The target was a bacterial globin domain-containing protein. Its site was a surface of helices and adjoining loops, with both nonpolar and acidic side chains.

Target sequence: MALTDKDIALVRETLALVLPIADAAAEMFYQHLFEIAPEVRPLFKGDIKKQGAMLMSSIKLAVDNINKPEVLLPTIQKLGERHAKYAVQEEHYTTVGHALLWTLEQGLADAFTDDVKKAWAATYTTLACEMIKAQRAVIE

The starting design was an 84-residue minibinder: GKKGKKGKLSSKEIDAIYAKKLAKYEKKFEKMAKKGLKEIDEDEELSEEEKEEKKKKVRRRYIILKRSAKVVVQYLKEQAHANQ

Folding the sequences together gives this model.
């Protein structure tokens, strides 16, 4: 699950293509997520547009700092602790990952190459594993 | 969508909302592209070859963004119709 410099570059380059439409992309992500897993909808209270903006900001922060663990890990650990407070289940991370990759595929179209898909999958898995570790530490 | 309006939106109202969203994105992308091209032209530290390479990336980004917004906005519009 190690991220290469190529993986990081591909994720950063394609994220830059999504950020200008981040509001719509996040909305598409939530619509798809709730379609494939309606049971997670209660976990996302409040305004979906505000939740989407927070999601996209968190993704950008994580990607900007993916090769700086001293900055990234505390941020990811706080997110995992927050998810434990809201009773997020570990299988939800897998479902979210599928919805995220699906959304990127739709929005990036032919720019979503196999290499880009692999890079995003590796990046998401790395972040999710760190969040799950932090969540387990809170739950015991 | 948790934040419904009073009653249902007509099909025409939904189409108008999403047409406006797409137009807003396209205007944003045009401004981004024009700004990027101008900044490249004004950069005295770039060779003409470097300027052309950077300009190609700006133009490709513009094309991709327009296509991506059309796809995403169309999806959201279809979901809005289905939720009526």
């Amino acid at each position: 699950m190690a991220l290469t410099d190529k993986d990081i570059a591909l994720v950063r380059e394609t994220l830059a293509l999504v950020l200008p439409i981040a509001d719509a992309a996040a909305e598409m992500f939530y619509q798809h997520l709730f379609e494939i897993a309606p049971e997670v909808r209660p976990l996302f209270k409040g305004d979906i547009k505000k939740q989407g903006a927070m999601l996209m900001s968190s993704i950008k922060l994580a990607v900007d700092n993916i090769n700086k663990p001293e900055v990234l890990l505390p941020t990811i650990q706080k997110l995992g602790e927050r998810h434990a407070k809201y009773a997020v289940q570990e299988e939800h991370y897998t479902t979210v990952g599928h919805a995220l990759l699906w959304t990127l595929e739709q929005g990036l179209a032919d720019a979503f190459t196999d290499d880009v898909k692999k890079a995003w999958a590796a990046t998401y898995t790395t972040l999710a594993c760190e969040m799950i570790k932090a969540q387990r530490a809170v739950i015991e | 969508g948790k934040k419904g309006k009073k009653g249902k939106l007509s099909s025409k109202e939904i189409d108008a909302i999403y047409a406006k969203k797409l137009a807003k994105y396209e205007k944003k992308f045009e401004k981004m592209a024009k700004k990027g091209l101008k900044e490249i032209d004004e950069d005295e530290e770039l060779s003409e070859e470097e300027k052309e390479e950077k300009k190609k990336k700006v133009r490709r980004r513009y094309i991709i963004l327009k296509r991506s917004a059309k796809v995403v906005v169309q999806y959201l519009k279809e979901q809005a119709h289905a939720n009526q």

All structures and outcomes here were computed, so better and worse refer to predicted interfaces and not to measured affinities. Each step mutated the working design, the best binder so far, which initially laid two helices across target residues including Leu17, Pro20, Ile21, Ala24, Met28 and Gly107.

The R61I variant was predicted to bind about as well as the starting design and was not kept. On helix 2, isoleucine rested against target Leu17 as arginine had, suggesting that this contact did not need a charge.

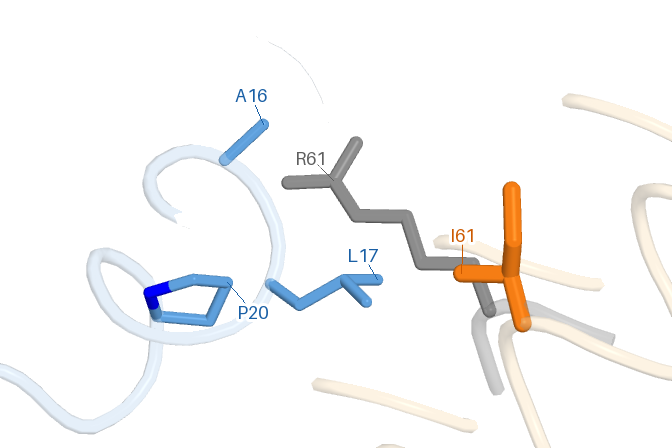
R61I near target Ala16, Leu17 and Pro20, with the old side chain gray, the new one orange and target residues blue. Here and below, any dashes link polar atoms that lie close in one sampled model; a bond that most other predictions lack is treated as absent in the text.

After R67D+Q79I, modelled binding fell sharply. Binder Arg67 had formed a salt bridge with target Asp110, while Gln79 only grazed target Gln31. The variant could not be placed reliably; repulsion between the aspartates was plausible, but neither mutation was tested alone.

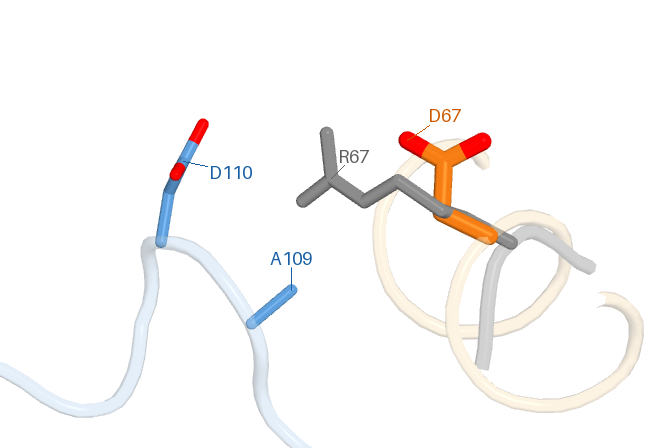
R67D beside target Ala109 and Asp110.

Carrying V72D, the binder was expected to bind far worse. Val72, on helix 2, had nestled against target Ala24 and Met28, and no dependable arrangement emerged without it. Burying a carboxylate on that nonpolar surface probably cost too much.

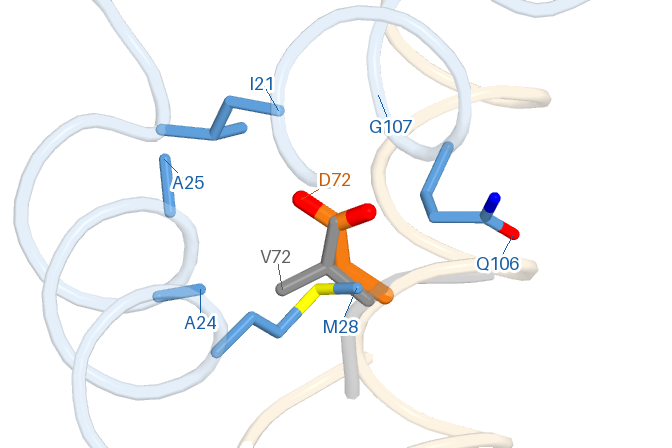
V72D among target Ile21, Ala24, Ala25 and Met28.

The R67N+Y75M variant was predicted to be much less able to bind, and its placement was uncertain. It removed both the charge paired with target Asp110 and the helix 2 ring lying against target Met28, Gln31 and Trp102. Either loss could have been responsible.

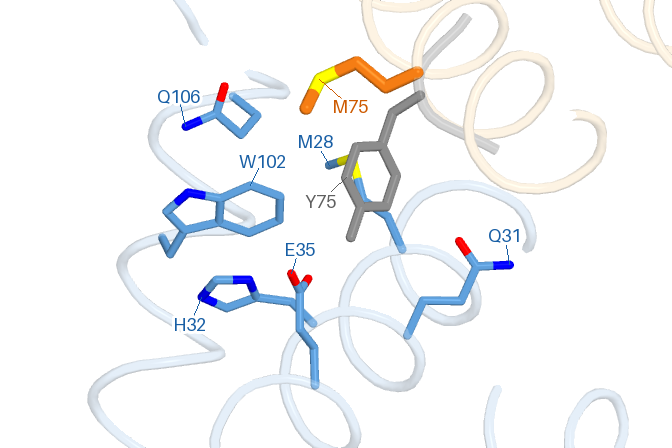
Y75M near target Met28, Gln31 and Trp102.

With V72I+Q79N, computed binding rose greatly, and this became the working design. The larger Ile72 kept valine's contacts with target Ala24 and Met28 and also reached Ile21 and Ala25. The shorter Asn79 hydrogen-bonded to target Gln31, which glutamine had only brushed. Fuller nonpolar packing and a better placed amide may both have helped, although binder Leu65 lost touch with target Leu17.

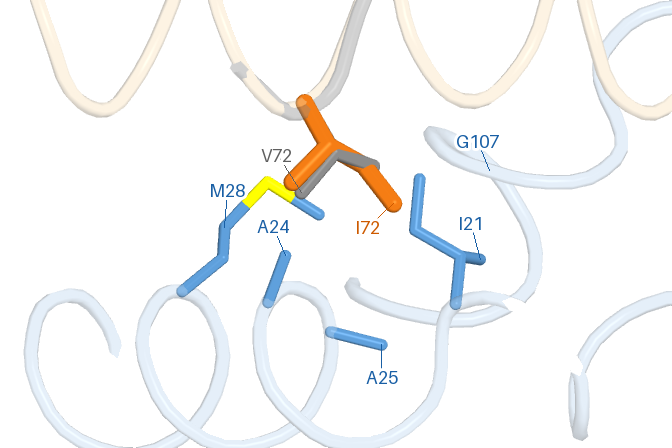
V72I among target Ile21, Ala24, Ala25 and Met28.

Bearing K21N+R61Y, the binder was predicted to bind far worse than the working design. On helix 1, Lys21 had skimmed target Glu27, whereas asparagine found no stable partner. Tyr61 retained arginine's hydrogen bond to the target Ala16 backbone and its contact with Leu17. Losing two positive charges near an acidic surface may have mattered, but the contacts did not explain so large a drop.

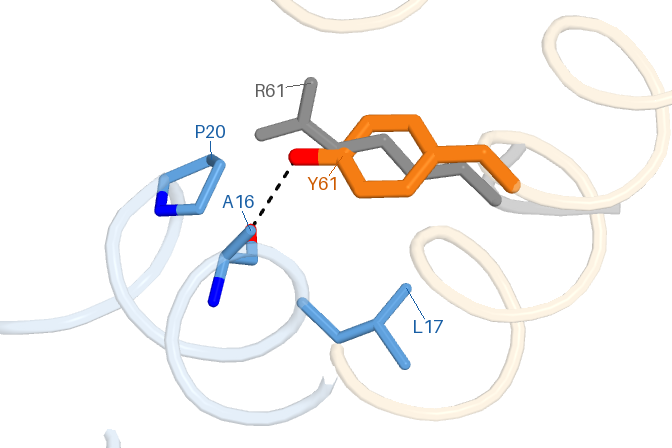
R61Y near target Ala16, Leu17 and Pro20.

The L65Q variant was modelled as better able to bind and was carried forward. Leucine, on helix 2, had touched target Pro20; glutamine instead lay against target Leu17 and hydrogen-bonded to its backbone, probably satisfying an exposed carbonyl. Nearby, binder Ile64 reached target Ala111, Ala69 met target Ile21, and Ile72 traded target Ile21 for Gly107, while Arg61 lost its backbone bond.

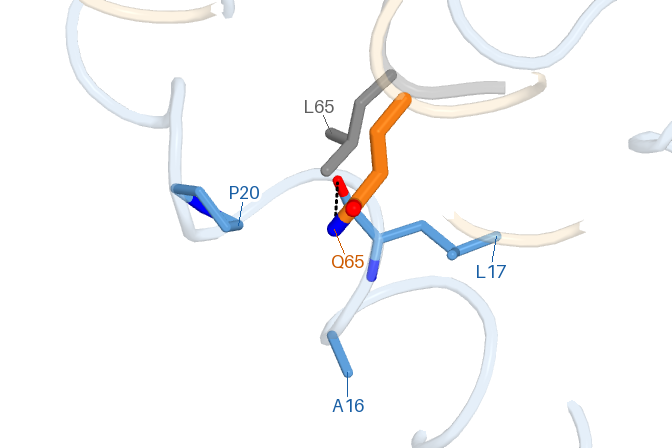
L65Q beside target Ala16, Leu17 and Pro20.

Following F29Y+N79Q, predicted binding dropped steeply. On helix 1, Tyr29 preserved phenylalanine's packing against target Pro20 and Ile21 and added a hydrogen bond to the Leu17 backbone. Gln79 still touched target Gln31 but no longer hydrogen-bonded to it. That loss, or the cost of accommodating the hydroxyl, may have outweighed the new bond.

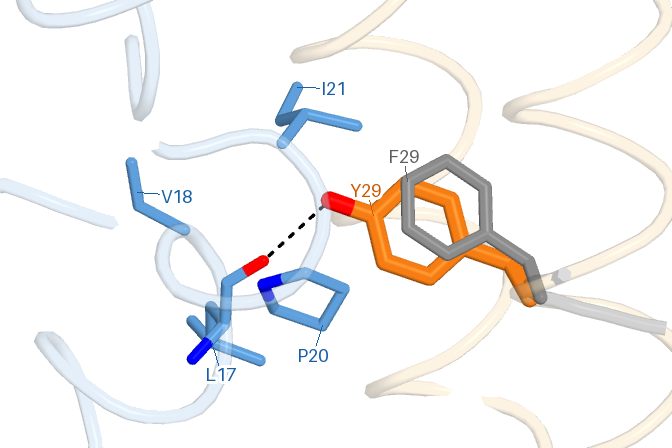
F29Y near target Leu17, Pro20 and Ile21.

With Q65W, the binder was expected to bind worse. Tryptophan kept the hydrogen bond to the target Leu17 backbone and added contact with Pro20, but binder Ile64 and Ala69 lost their recently gained partners. Its bulk may have shifted the neighbouring packing in a way that the slimmer glutamine did not.

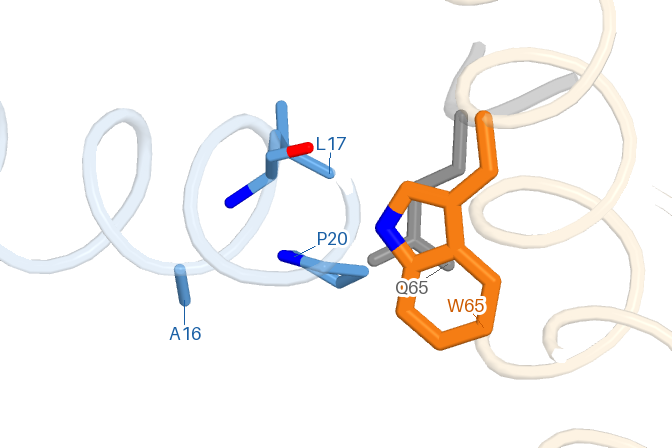
Q65W beside target Ala16, Leu17 and Pro20.

The K21R+S68A variant was predicted to bind better and became the working design. Where lysine had scarcely reached target Asp23, Arg21 formed salt bridges with both Asp23 and Glu27, as suits its broad guanidinium group. Ala68 stayed against target Gly107 without serine's backbone hydrogen bond. The salt bridges offered one explanation, but the two mutations were not separated.

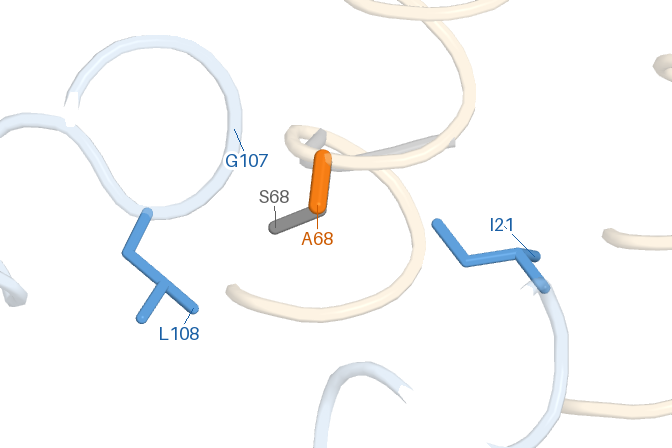
S68A near target Ile21, Gly107 and Leu108.

After I64L, modelled binding moved neither up nor down appreciably, so Ile64 stayed. Leucine kept the contact with target Ala111 and added Leu17, while binder Gln65 moved its hydrogen bond to the target Ala16 backbone. Either nonpolar isomer appeared adequate.

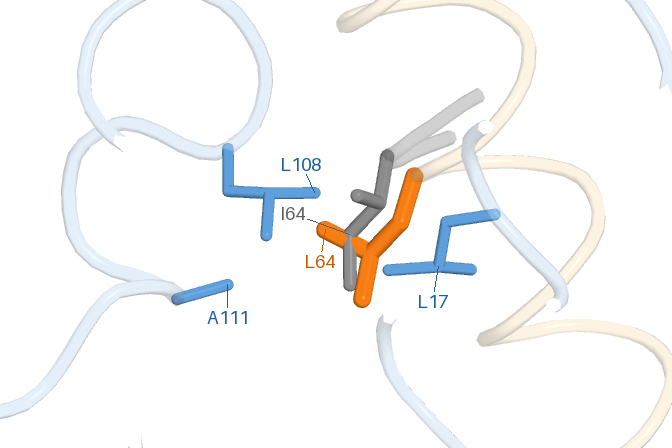
I64L among target Leu17, Leu108 and Ala111.

Carrying Y18R+R21P, the binder was computed to bind far worse. Neither new residue held a contact, so Tyr18's light touch on target Glu27 and Arg21's salt bridges disappeared, as did Asn79's hydrogen bond to target Gln31. Proline may also have distorted helix 1.

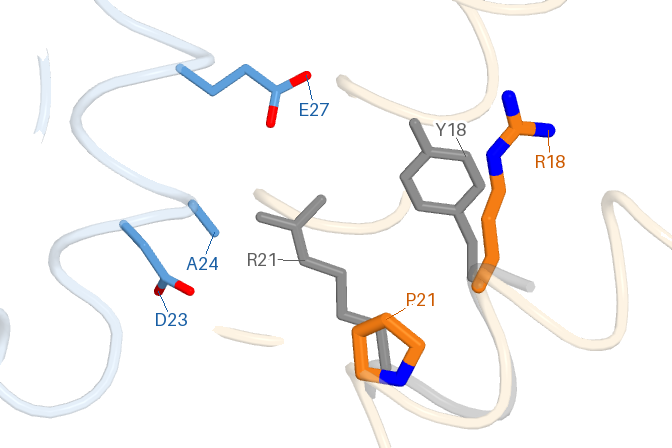
Y18R+R21P near target Asp23, Ala24 and Glu27.

The R61H variant was predicted to be about equally able to bind and was set aside. Histidine remained against target Leu17 and hydrogen-bonded to target Glu13, which also gained a salt bridge from binder Lys57. These peripheral polar contacts may have offered little over contact with water.

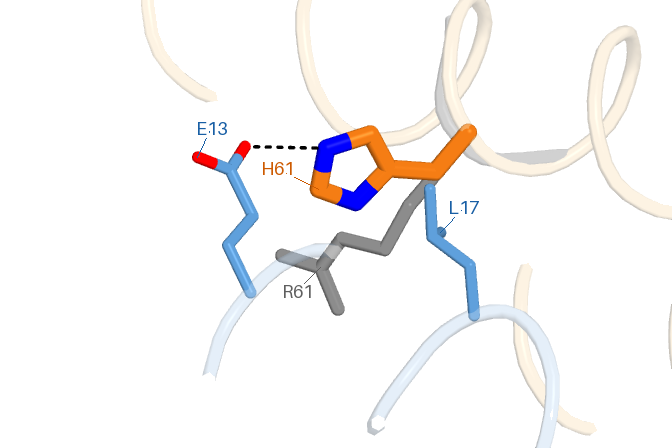
R61H beside target Glu13 and Leu17.

With Y18K, computed binding declined. Tyr18 had only brushed target Glu27, and lysine made no lasting contact. On helix 2, Asn79 let go of target Gln31, which bonded instead to the binder backbone at Tyr75 and Lys77. Tyr18 may therefore have helped indirectly, by positioning the helices.

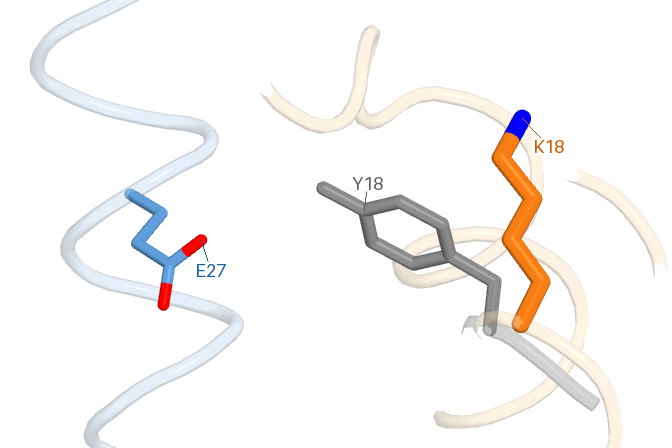
Y18K near target Glu27.

Bearing Y25K+R67Y, the binder was expected to bind far worse. On helix 1, Lys25 replaced tyrosine's hydrogen bond to target Asp23 with a salt bridge but lost contact with Ala24, and binder Arg21 lost its own bridge to Asp23. Tyr67 merely rested on target Ala109, giving up arginine's bonds to Asp110 and the Leu108 backbone. The new ion pair apparently could not offset these losses.

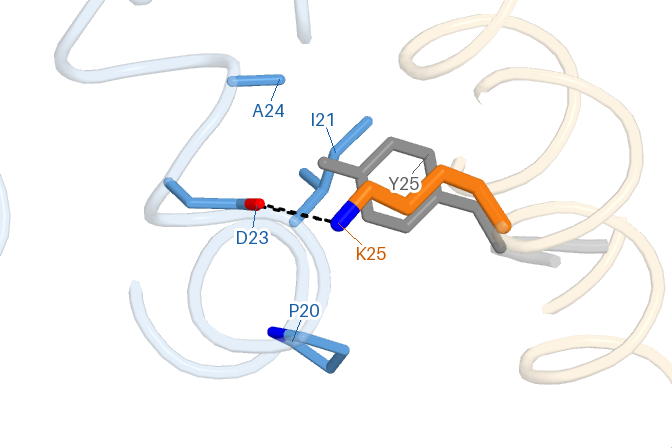
Y25K among target Pro20, Ile21, Asp23 and Ala24.

The A68M variant was modelled as about equally able to bind and was not adopted. Methionine reached beyond target Gly107 to Val18 and Ile21, but binder Ala69 and Ile72 lost contact with target Ile21 and Gly107, respectively. Packing seemed simply to have been redistributed.

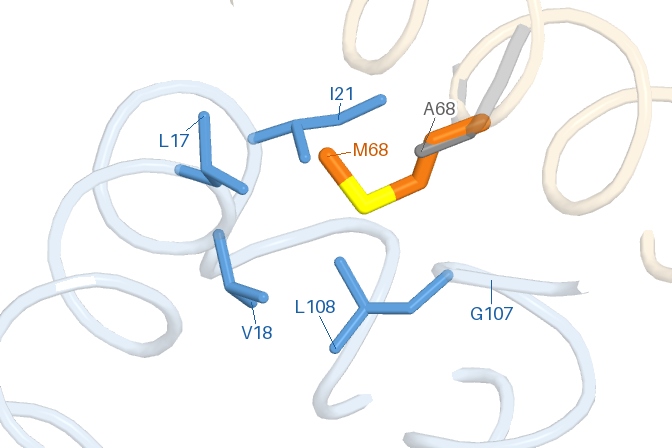
A68M near target Val18, Ile21 and Gly107.

After A69I, predicted binding moved downward. Isoleucine touched target Ile21 as alanine had, while binder Arg21, Phe29 and Ile72 lost their respective contacts with target Asp23, Pro20 and Gly107. The branched side chain may have acted as a wedge in a tight space.

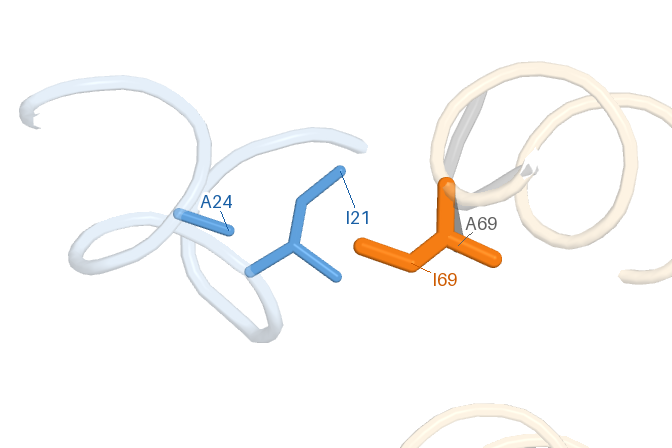
A69I beside target Ile21 and Ala24.

The best design overall carried K21R+L65Q+S68A+V72I+Q79N and was predicted to bind far better than the start, with a confidently modelled interface.

Final sequence: GKKGKKGKLSSKEIDAIYAKRLAKYEKKFEKMAKKGLKEIDEDEELSEEEKEEKKKKVRRRYIIQKRAAKVIVQYLKENAHANQ

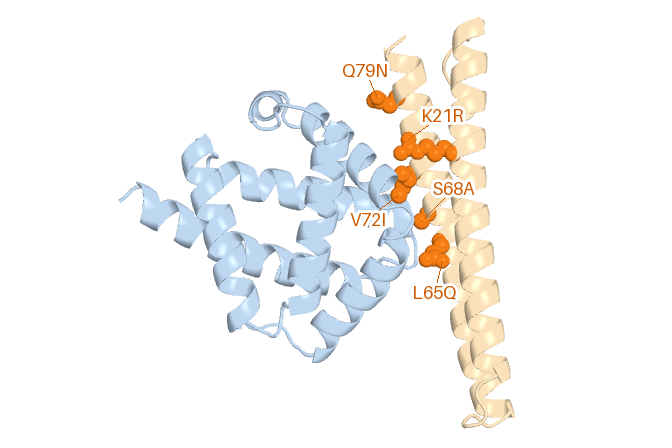
The final complex, with the target pale blue, the binder pale orange and side chains that differ from the start as orange spheres.

Taken together, the predictions favored a nonpolar core, with binder Ile72, Tyr75 and Leu76 around target Met28, and binder Tyr25 and Phe29 covering the patch formed by target Pro20, Ile21 and Ala24. Around it they favored arginines at binder position 21, facing target Asp23 and Glu27, and at 67, facing target Asp110. Amides suited position 65, where glutamine met the target Leu17 backbone, and 79, where asparagine met target Gln31. Several of these preferences rested on paired mutations, and Leu76 was never varied. Binder positions 61, 64 and 68 tolerated some substitution without gain. The predictions disfavored an acidic residue at 72, added bulk at 65 or 69, replacement of Tyr18 by a basic residue, and combinations that removed the salt bridges or the core aromatic rings.